Reading a nanobody interface on a Gordonia lipocalin

The surface this nanobody covers runs from a helical segment across several strands and onto nearby loops, mixing acidic, basic and uncharged side chains. It belongs to a lipocalin family protein from Gordonia, and the sequence shown may be just one domain.

The target: MTRRAHRTWAAAMCALALATGAGAGAAVAAPSGGGPAPVPRVELDRYLGTWHQLAAVPAPFNLVCARDTTARYSATDDGEVSVRNSCTTWAGTPNTITGRATVLDRETGAQLRVRFPGVPNWDQSEKVPNYIVVGLDPDYAWAVVTDPSRRSGFVLARTPALERADWTAVRAAIAAAGQSDCTYFTSPATGGLSGIAPLCTTPR

The starting nanobody: QVQLVESGGGLVQVGGSLRLSCVVSGSIFEIAEVGWYRQAPGKRREMVADIFVDGDTNYAGSVKGRFTISRDNAKKTSYLQMNNVKPEDTGVYYCRLIYYKVYWGQGTQVTVSS

Predicted starting complex, target first:
Amino acid sequence: MTRRAHRTWAAAMCALALATGAGAGAAVAAPSGGGPAPVPRVELDRYLGTWHQLAAVPAPFNLVCARDTTARYSATDDGEVSVRNSCTTWAGTPNTITGRATVLDRETGAQLRVRFPGVPNWDQSEKVPNYIVVGLDPDYAWAVVTDPSRRSGFVLARTPALERADWTAVRAAIAAAGQSDCTYFTSPATGGLSGIAPLCTTPR
Amino acid sequence: QVQLVESGGGLVQVGGSLRLSCVVSGSIFEIAEVGWYRQAPGKRREMVADIFVDGDTNYAGSVKGRFTISRDNAKKTSYLQMNNVKPEDTGVYYCRLIYYKVYWGQGTQVTVSS
């Protein structure tokens, strides 16, 4: 049982970075370099810790996780980031996978390469980001993350729920990244939203 | 309002011990993650130890086996027990709290004398 849960989680997290989700909204001219613009600065010591996933662009591996999806980021001695992703499956069992991330853009800190054991590499270069912070609360209460193709995305928060003003800012960041909040679906969380629905259909 | 107050810093001889405390005012301590970070002169602030809500801990390799992070929810306090200190442990030690956003204390100086 536990081995099966670990494999499914592993595929879900890396596949989200590689998955061809629903196409982003209207094609927006990409910034130089072909991807969405990262935020100007992510301070790693403020970005570490546990994040709750409150919404995501669906990928095949997201179907494993029913609720309480979290990502925990920890510093490693070699200057990388340890990534521990966890959720509760539809069977009600915990699912956890651990991977590594490398910060690729030292000046901003907003572009990372995330890797998980046993997940196929969708490109062969360690220098191509698959985790780009495109929205970030000034107090690090929430973050919006996508990839160069804009086909994946996550809304992360320090708590399982956000207030209306924060959701407004999150949706603005999604739009500024060239994505549609209709491609994001809410992620159920204890103490947060209980259902799965397109983000664009939730009350404003 | 959340405030973090570090204490227990000071001068310590190489090989000695110190215990740092971070007292948190406010009702969120029990559901928050706590970390200890340090900054030496001219260096970036670096992680020393984290303790998560579920009790899991994480340590920098340079302090594993020498430092222990703990929390006392009744006292709304996190502790960093520093044993067998080395000169490279010198710096300002900050308490970091994560709940719905990230909070930092003002820091406490630790100086390891040879």

Every structure and outcome here is computed, and none has been tested in the lab. Residues are numbered sequentially along each chain, without an antibody numbering scheme. Mutations are always in the binder, and each variant is built on and compared with the template, the best design so far.

1. Should we worry that A32N and F52Y might wreck binding? No, they are predicted to enhance it. In CDR2, F52 lies against the target's R72, and tyrosine keeps that contact while adding a hydrogen bond to the target's S74. Position 32, in CDR1, makes no steady contact either way. Elsewhere, the binder's R96 gains a hydrogen bond to the backbone of target L48, and its Y99 eases off target T159. The new hydroxyl is a plausible cause, though neither mutation is tested alone. Both enter the template.

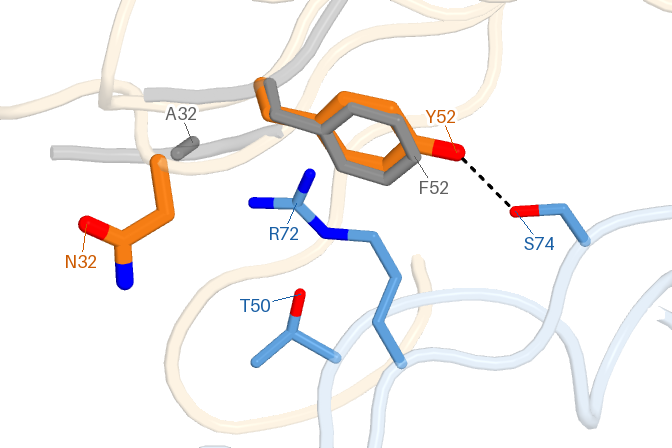
F52Y and A32N with target T50, R72 and S74, showing old side chains in gray, new ones in orange and target residues in blue. In every panel, a dashed line is a polar contact in that particular model; only those that persist from model to model count as bonds in the text.

2. Which better describes the E33D, V102E variant: a stronger predicted binder than the template, or a weaker one? A much weaker one. In CDR1, the shorter D33 keeps one hydrogen bond to target T50 but loses the bond to its backbone and the packing against G49 and T50. In CDR3, E102 forms a salt bridge with target R46, giving up valine's backbone hydrogen bond to D139 and its contact with Y140. The binder's W104 also leaves target D45 and R46. The new charge pair apparently cannot cover these losses.

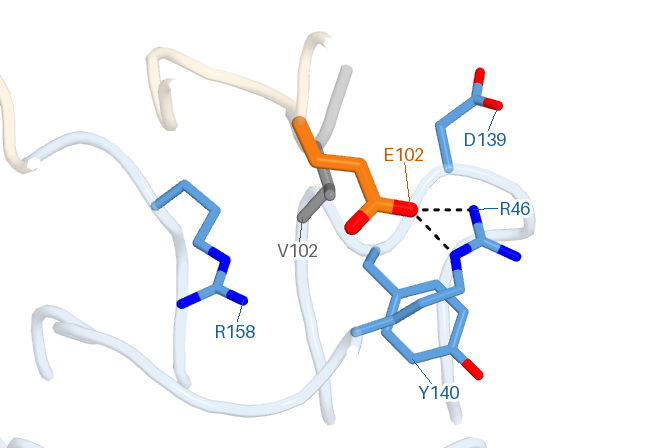
V102E with target R46, D139, Y140 and R158.

3. Is the D54Y variant predicted to bind more strongly? No, far more weakly, and it has no reliable docked position. D54, in CDR2, forms a salt bridge with the target's R72. Tyrosine removes the charge and adds bulk, and either could be the problem.

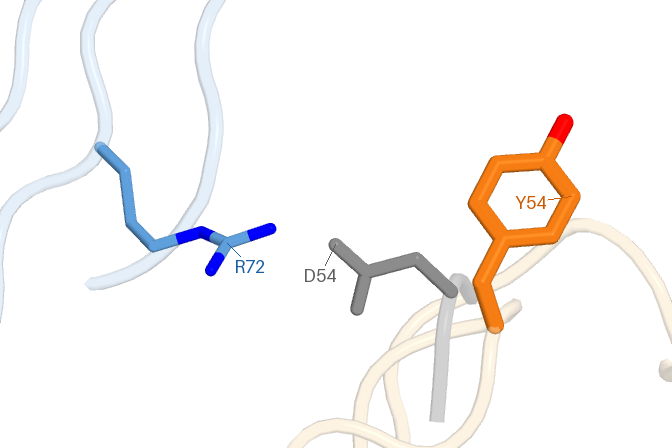
D54Y with target R72, the two designs superimposed.

4. Might D56Y spoil binding? Yes, binding is predicted to worsen sharply, and the complex cannot be placed with confidence. D56 is the other CDR2 aspartate paired with target R72. Together with D54Y, this suggests that the arginine is best met by two small acidic side chains.

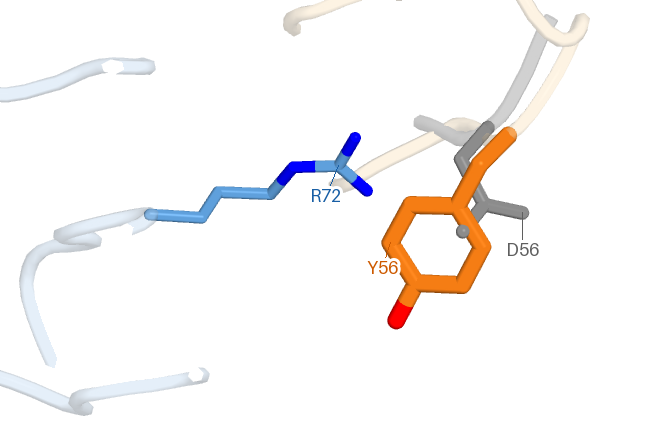
D56Y with target R72.

5. Do E33T, Y52G and Y99F make a stronger predicted binder or a weaker one? A far weaker one, with no dependable pose. Threonine has less reach than the glutamate that bonds to target T50, and glycine removes the ring that meets target R72 and S74. Y99, in CDR3, only grazes target R158 and T159, so the first two mutations are likelier culprits, though none is isolated.

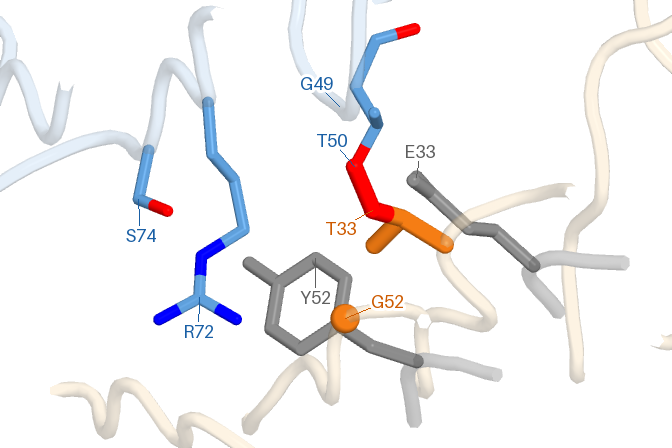
E33T and Y52G with target G49, T50, R72 and S74.

6. Is the Y100K variant a stronger binder in the prediction? Yes, much stronger. Y100, in CDR3, only brushes the target's A141, R158, T159 and D166, whereas lysine settles against T159. The binder's E33 loses its contact with target G49. A flexible, positive side chain may suit a region that includes the target's acidic D139 and D166, but no new salt bridge appears, and the contacts do not fully explain so large a gain. K100 joins the template.

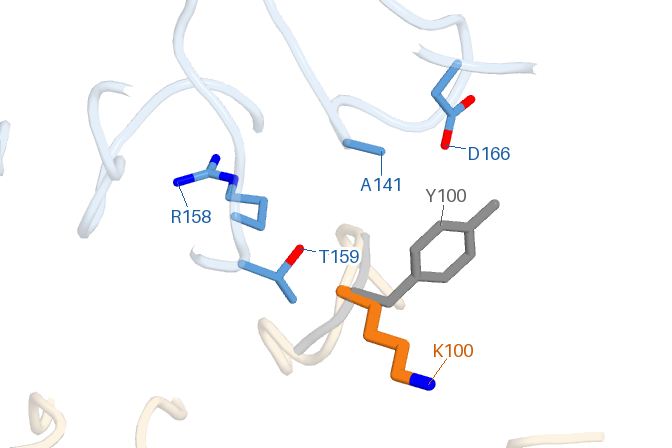
Y100K with target A141, R158, T159 and D166.

7. Is there reason to fear I31L and G55D? No, predicted binding stays about the same. Neither position 31 in CDR1 nor position 55 in CDR2 holds a steady contact before or after, and the binder's E33 merely shifts its packing from target T50 to G49. The added acid finds no partner despite sitting between D54 and D56. The template stays as it is.

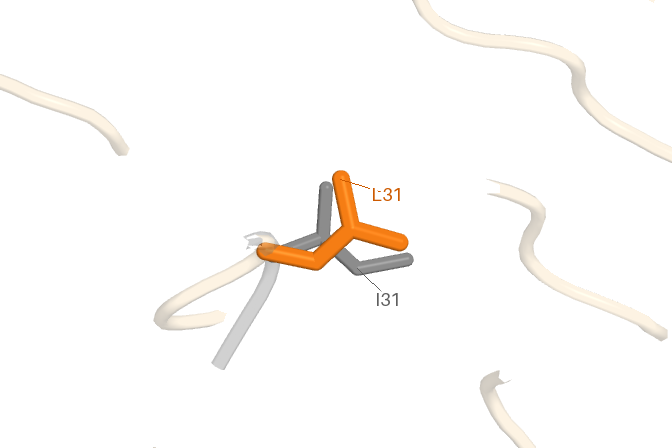
I31L, with no target residue close enough to draw.

8. Stronger or weaker: what is predicted for Y52N, R96H and K101I? Far weaker, and no convincing complex emerges. Asparagine gives up the ring against target R72. In CDR3, histidine is shorter than the arginine that bonds to the backbone of target D45 and L48, and isoleucine cannot replace K101's salt bridge with target D139. With three sites disturbed at once, the blame cannot be divided.

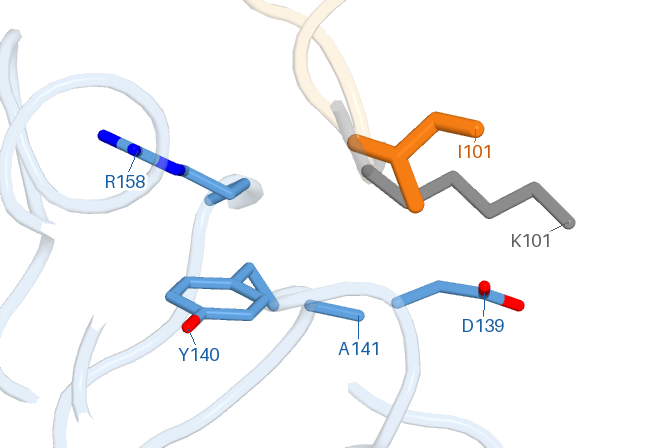
K101I with target D139, Y140, A141 and R158.

9. Is the E30S variant expected to bind more tightly? No, about as well as the template, which is kept. Neither glutamate nor serine at this CDR1 position makes steady contact with the target, so the charge seems dispensable.

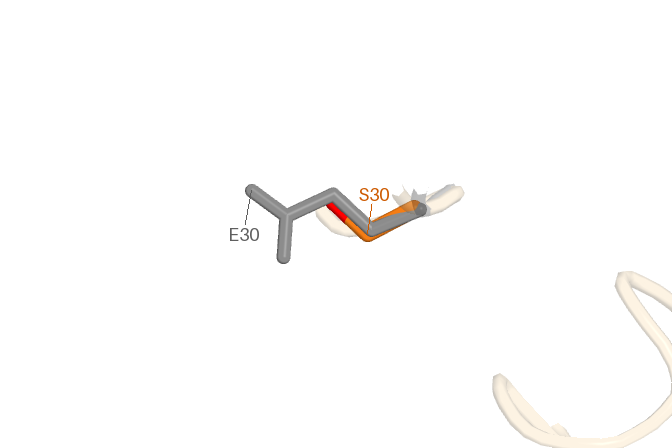
E30S, with no target residue within drawing range.

10. Could R96K damage binding? No, it seems to leave predicted binding alone. Lysine keeps both hydrogen bonds to the backbone of target D45 and L48. Packing against L48 is lost, both here and from the binder's Y37, while its E33 regains target G49 and its R45 moves away from the like-charged target R46. A long, positive hydrogen-bond donor appears to be what counts. The template retains arginine.

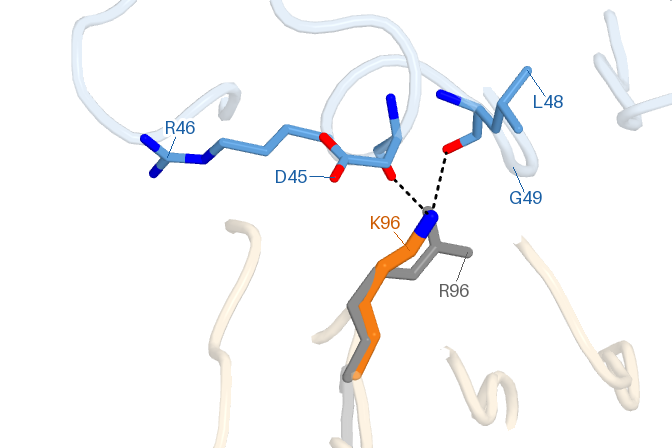
R96K with target D45, R46, L48 and G49.

11. Is the E33D, K101Q variant better described as a stronger or a weaker predicted binder? A weaker one. This time D33 keeps both hydrogen bonds to target T50, though it loses the packing there. Q101 still rests against target D139 and A141 but has no charge for a salt bridge with D139. Either loss could account for the decline.

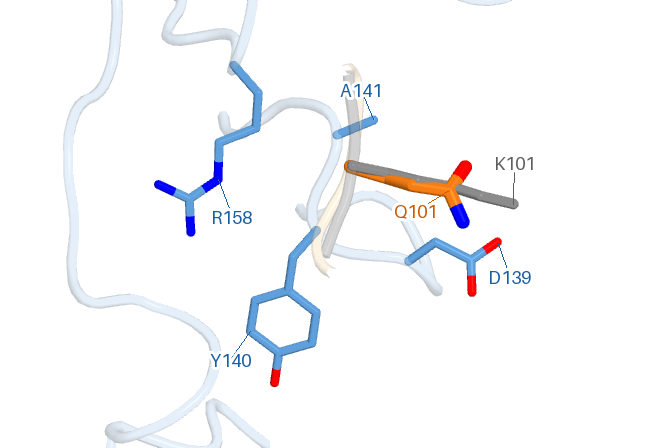
K101Q with target D139, Y140, A141 and R158.

12. Do Y52R and D54G strengthen predicted binding? No, they weaken it greatly. R52 lies against target T50 and R72, but it loses the hydrogen bond to S74 and sets a positive charge beside R72. G54 meanwhile gives up its salt bridge to that same arginine, so repulsion probably replaces attraction. The binder's E33 and M47 also lose their packing against target T50 and A75, respectively.

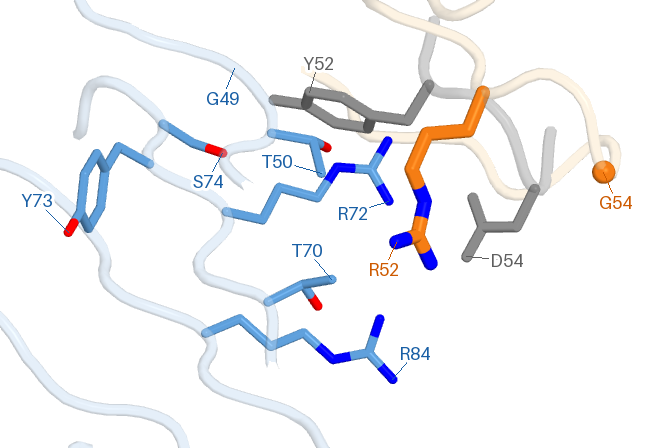
Y52R and D54G with target T50, R72, S74, R84 and their neighbors.

13. Should Y52W worry us? Yes, binding is predicted to fall steeply. Tryptophan touches target R72 and S74 but no longer hydrogen-bonds to S74. The binder's M47 and N58 both lose hold of target A75. The starting phenylalanine also lacks that bond and still allows M47 to reach A75, so the larger ring may be pushing this edge of the interface apart.

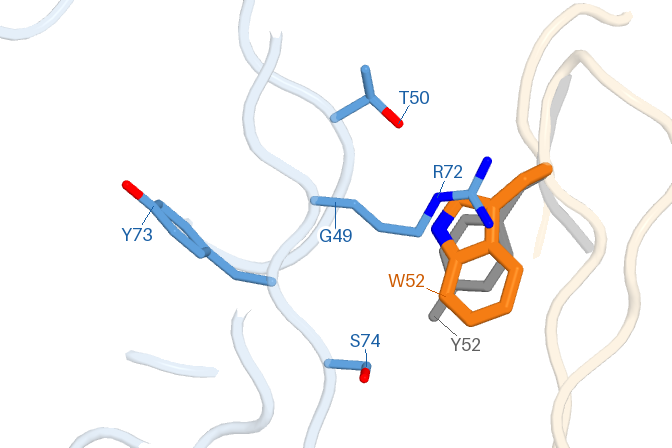
Y52W with target T50, R72, Y73 and S74.

14. Which way do E33T, Y52H and V102W move predicted binding, up or down? Far down, leaving no trustworthy pose. The mutations shorten the side chain that bonds to target T50, shrink the ring at target R72 and S74, and put a bulky residue where valine fits against target Y140. Any of them could be responsible.

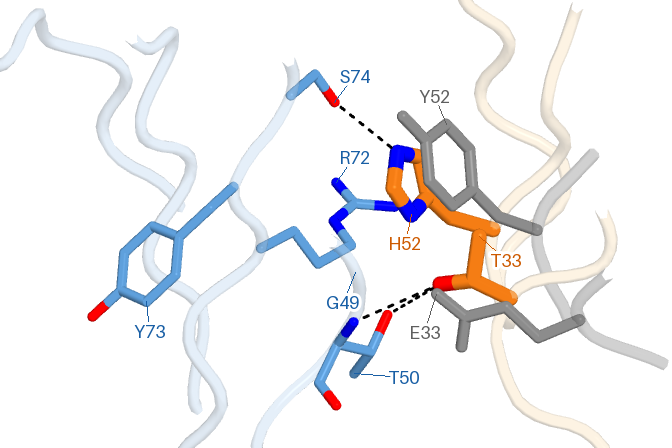
Y52H and E33T with target G49, T50, R72 and S74.

15. Is the D56K, R96L, V102E variant a stronger predicted binder? No, it is far weaker and cannot be docked with confidence. K56 reverses a charge facing target R72, and the L96 side chain cannot donate hydrogen bonds to the backbone of target D45 and L48. E102 replaces the valine beside target D139 and Y140 with an acid. All three look unfavorable, but their effects cannot be separated.

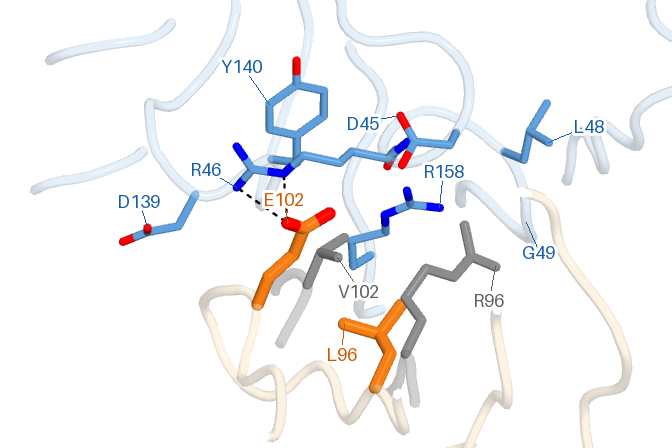
V102E and R96L with target D45, R46, L48, D139 and Y140.

16. Might R96T undermine binding? Yes, the predicted loss is large. Threonine makes no steady target contact, so the hydrogen bonds to the backbone of D45 and L48 disappear along with the packing against L48. Since lysine is tolerated here, length and positive charge are probably what threonine lacks.

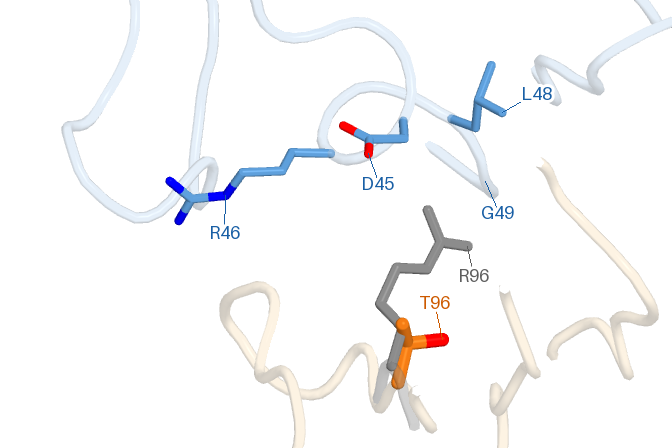
R96T with target D45, R46, L48 and G49.

17. Do Y52G and N58D give a tighter predicted complex or a looser one? A much looser one, with the binder in a different pose. G52 hardly reaches target R72 and has no bond to S74. In CDR2, D58 trades asparagine's hydrogen bond to the backbone of target A75 for a salt bridge with R84. As in variant 2, a new charge pair does not appear to make up for the contacts given away.

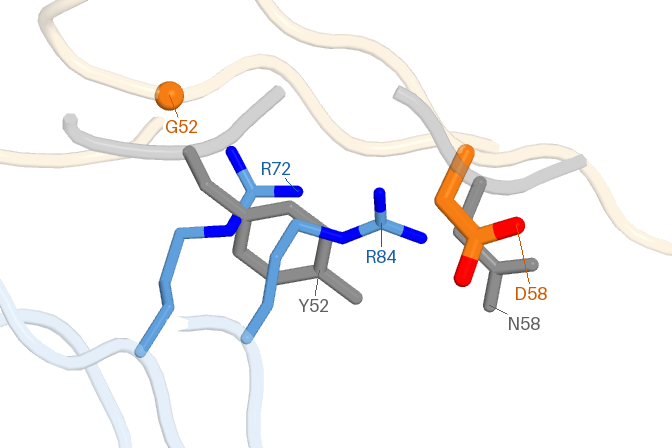
Y52G and N58D with target R72 and R84, the two binders superimposed.

18. Is the I28V, E30S, T57I variant predicted to be a stronger binder? Yes, stronger, and all three mutations are kept. Positions 28 and 30 in CDR1 and 57 in CDR2 make no steady target contact before or after, so the contacts do not explain the gain. E30S alone changes little, which points to the other two or to the combination, perhaps acting through loop shape.

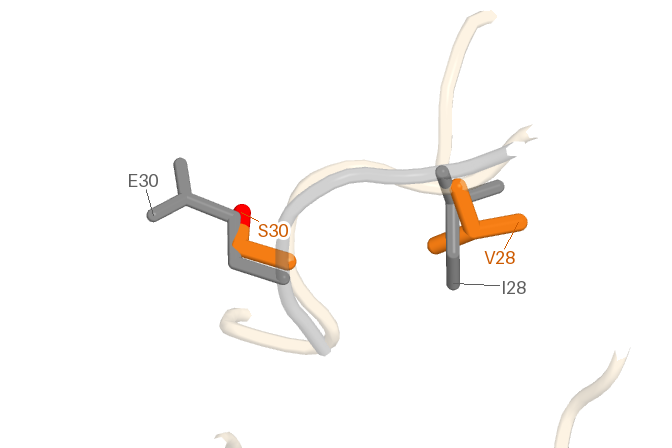
I28V and E30S, with no target residue near enough to show.

Variant 18 is the best design overall, carrying I28V, E30S, A32N, F52Y, T57I and Y100K. Its modelled interface is confident, and it is predicted to bind far better than the starting nanobody.

Its sequence: QVQLVESGGGLVQVGGSLRLSCVVSGSVFSINEVGWYRQAPGKRREMVADIYVDGDINYAGSVKGRFTISRDNAKKTSYLQMNNVKPEDTGVYYCRLIYKKVYWGQGTQVTVSS

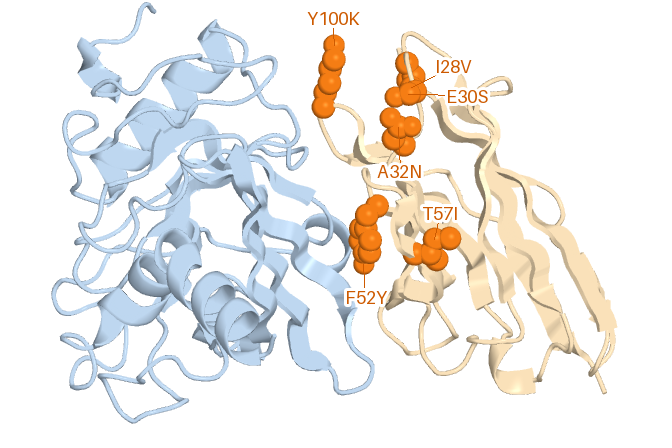
The whole final complex, with the target in pale blue, the binder in pale orange and side chains that differ from the start as orange spheres.

So what does this target want? Along its strands, the predictions favor aspartates at binder positions 54 and 56, which pair with target R72 and, for D56, also R84. They favor tyrosine at 52, lying against target R72 and bonding to S74, and glutamate at 33 to meet target T50, although position 33 is never changed alone. The binder's M47 and N58 hold target A75.

Near the helical segment, the predictions favor arginine or lysine at binder position 96, reaching the backbone of target D45 and L48, with framework residues Y37, R45 and W104 gathered around D45. At the target's loops, they favor lysine at 100 against T159. The best design also keeps K101 paired with target D139, and V102 bonded to that residue's backbone and touching Y140.

The predictions argue against tyrosine at 54 or 56, tryptophan at 52 and a short side chain at 96. Variants that bring positive charge toward target R72, or trade established contacts for one new salt bridge, also fare badly. The positions tried that make no steady contact (28, 30, 31, 32, 55 and 57) look like the safest places to keep exploring.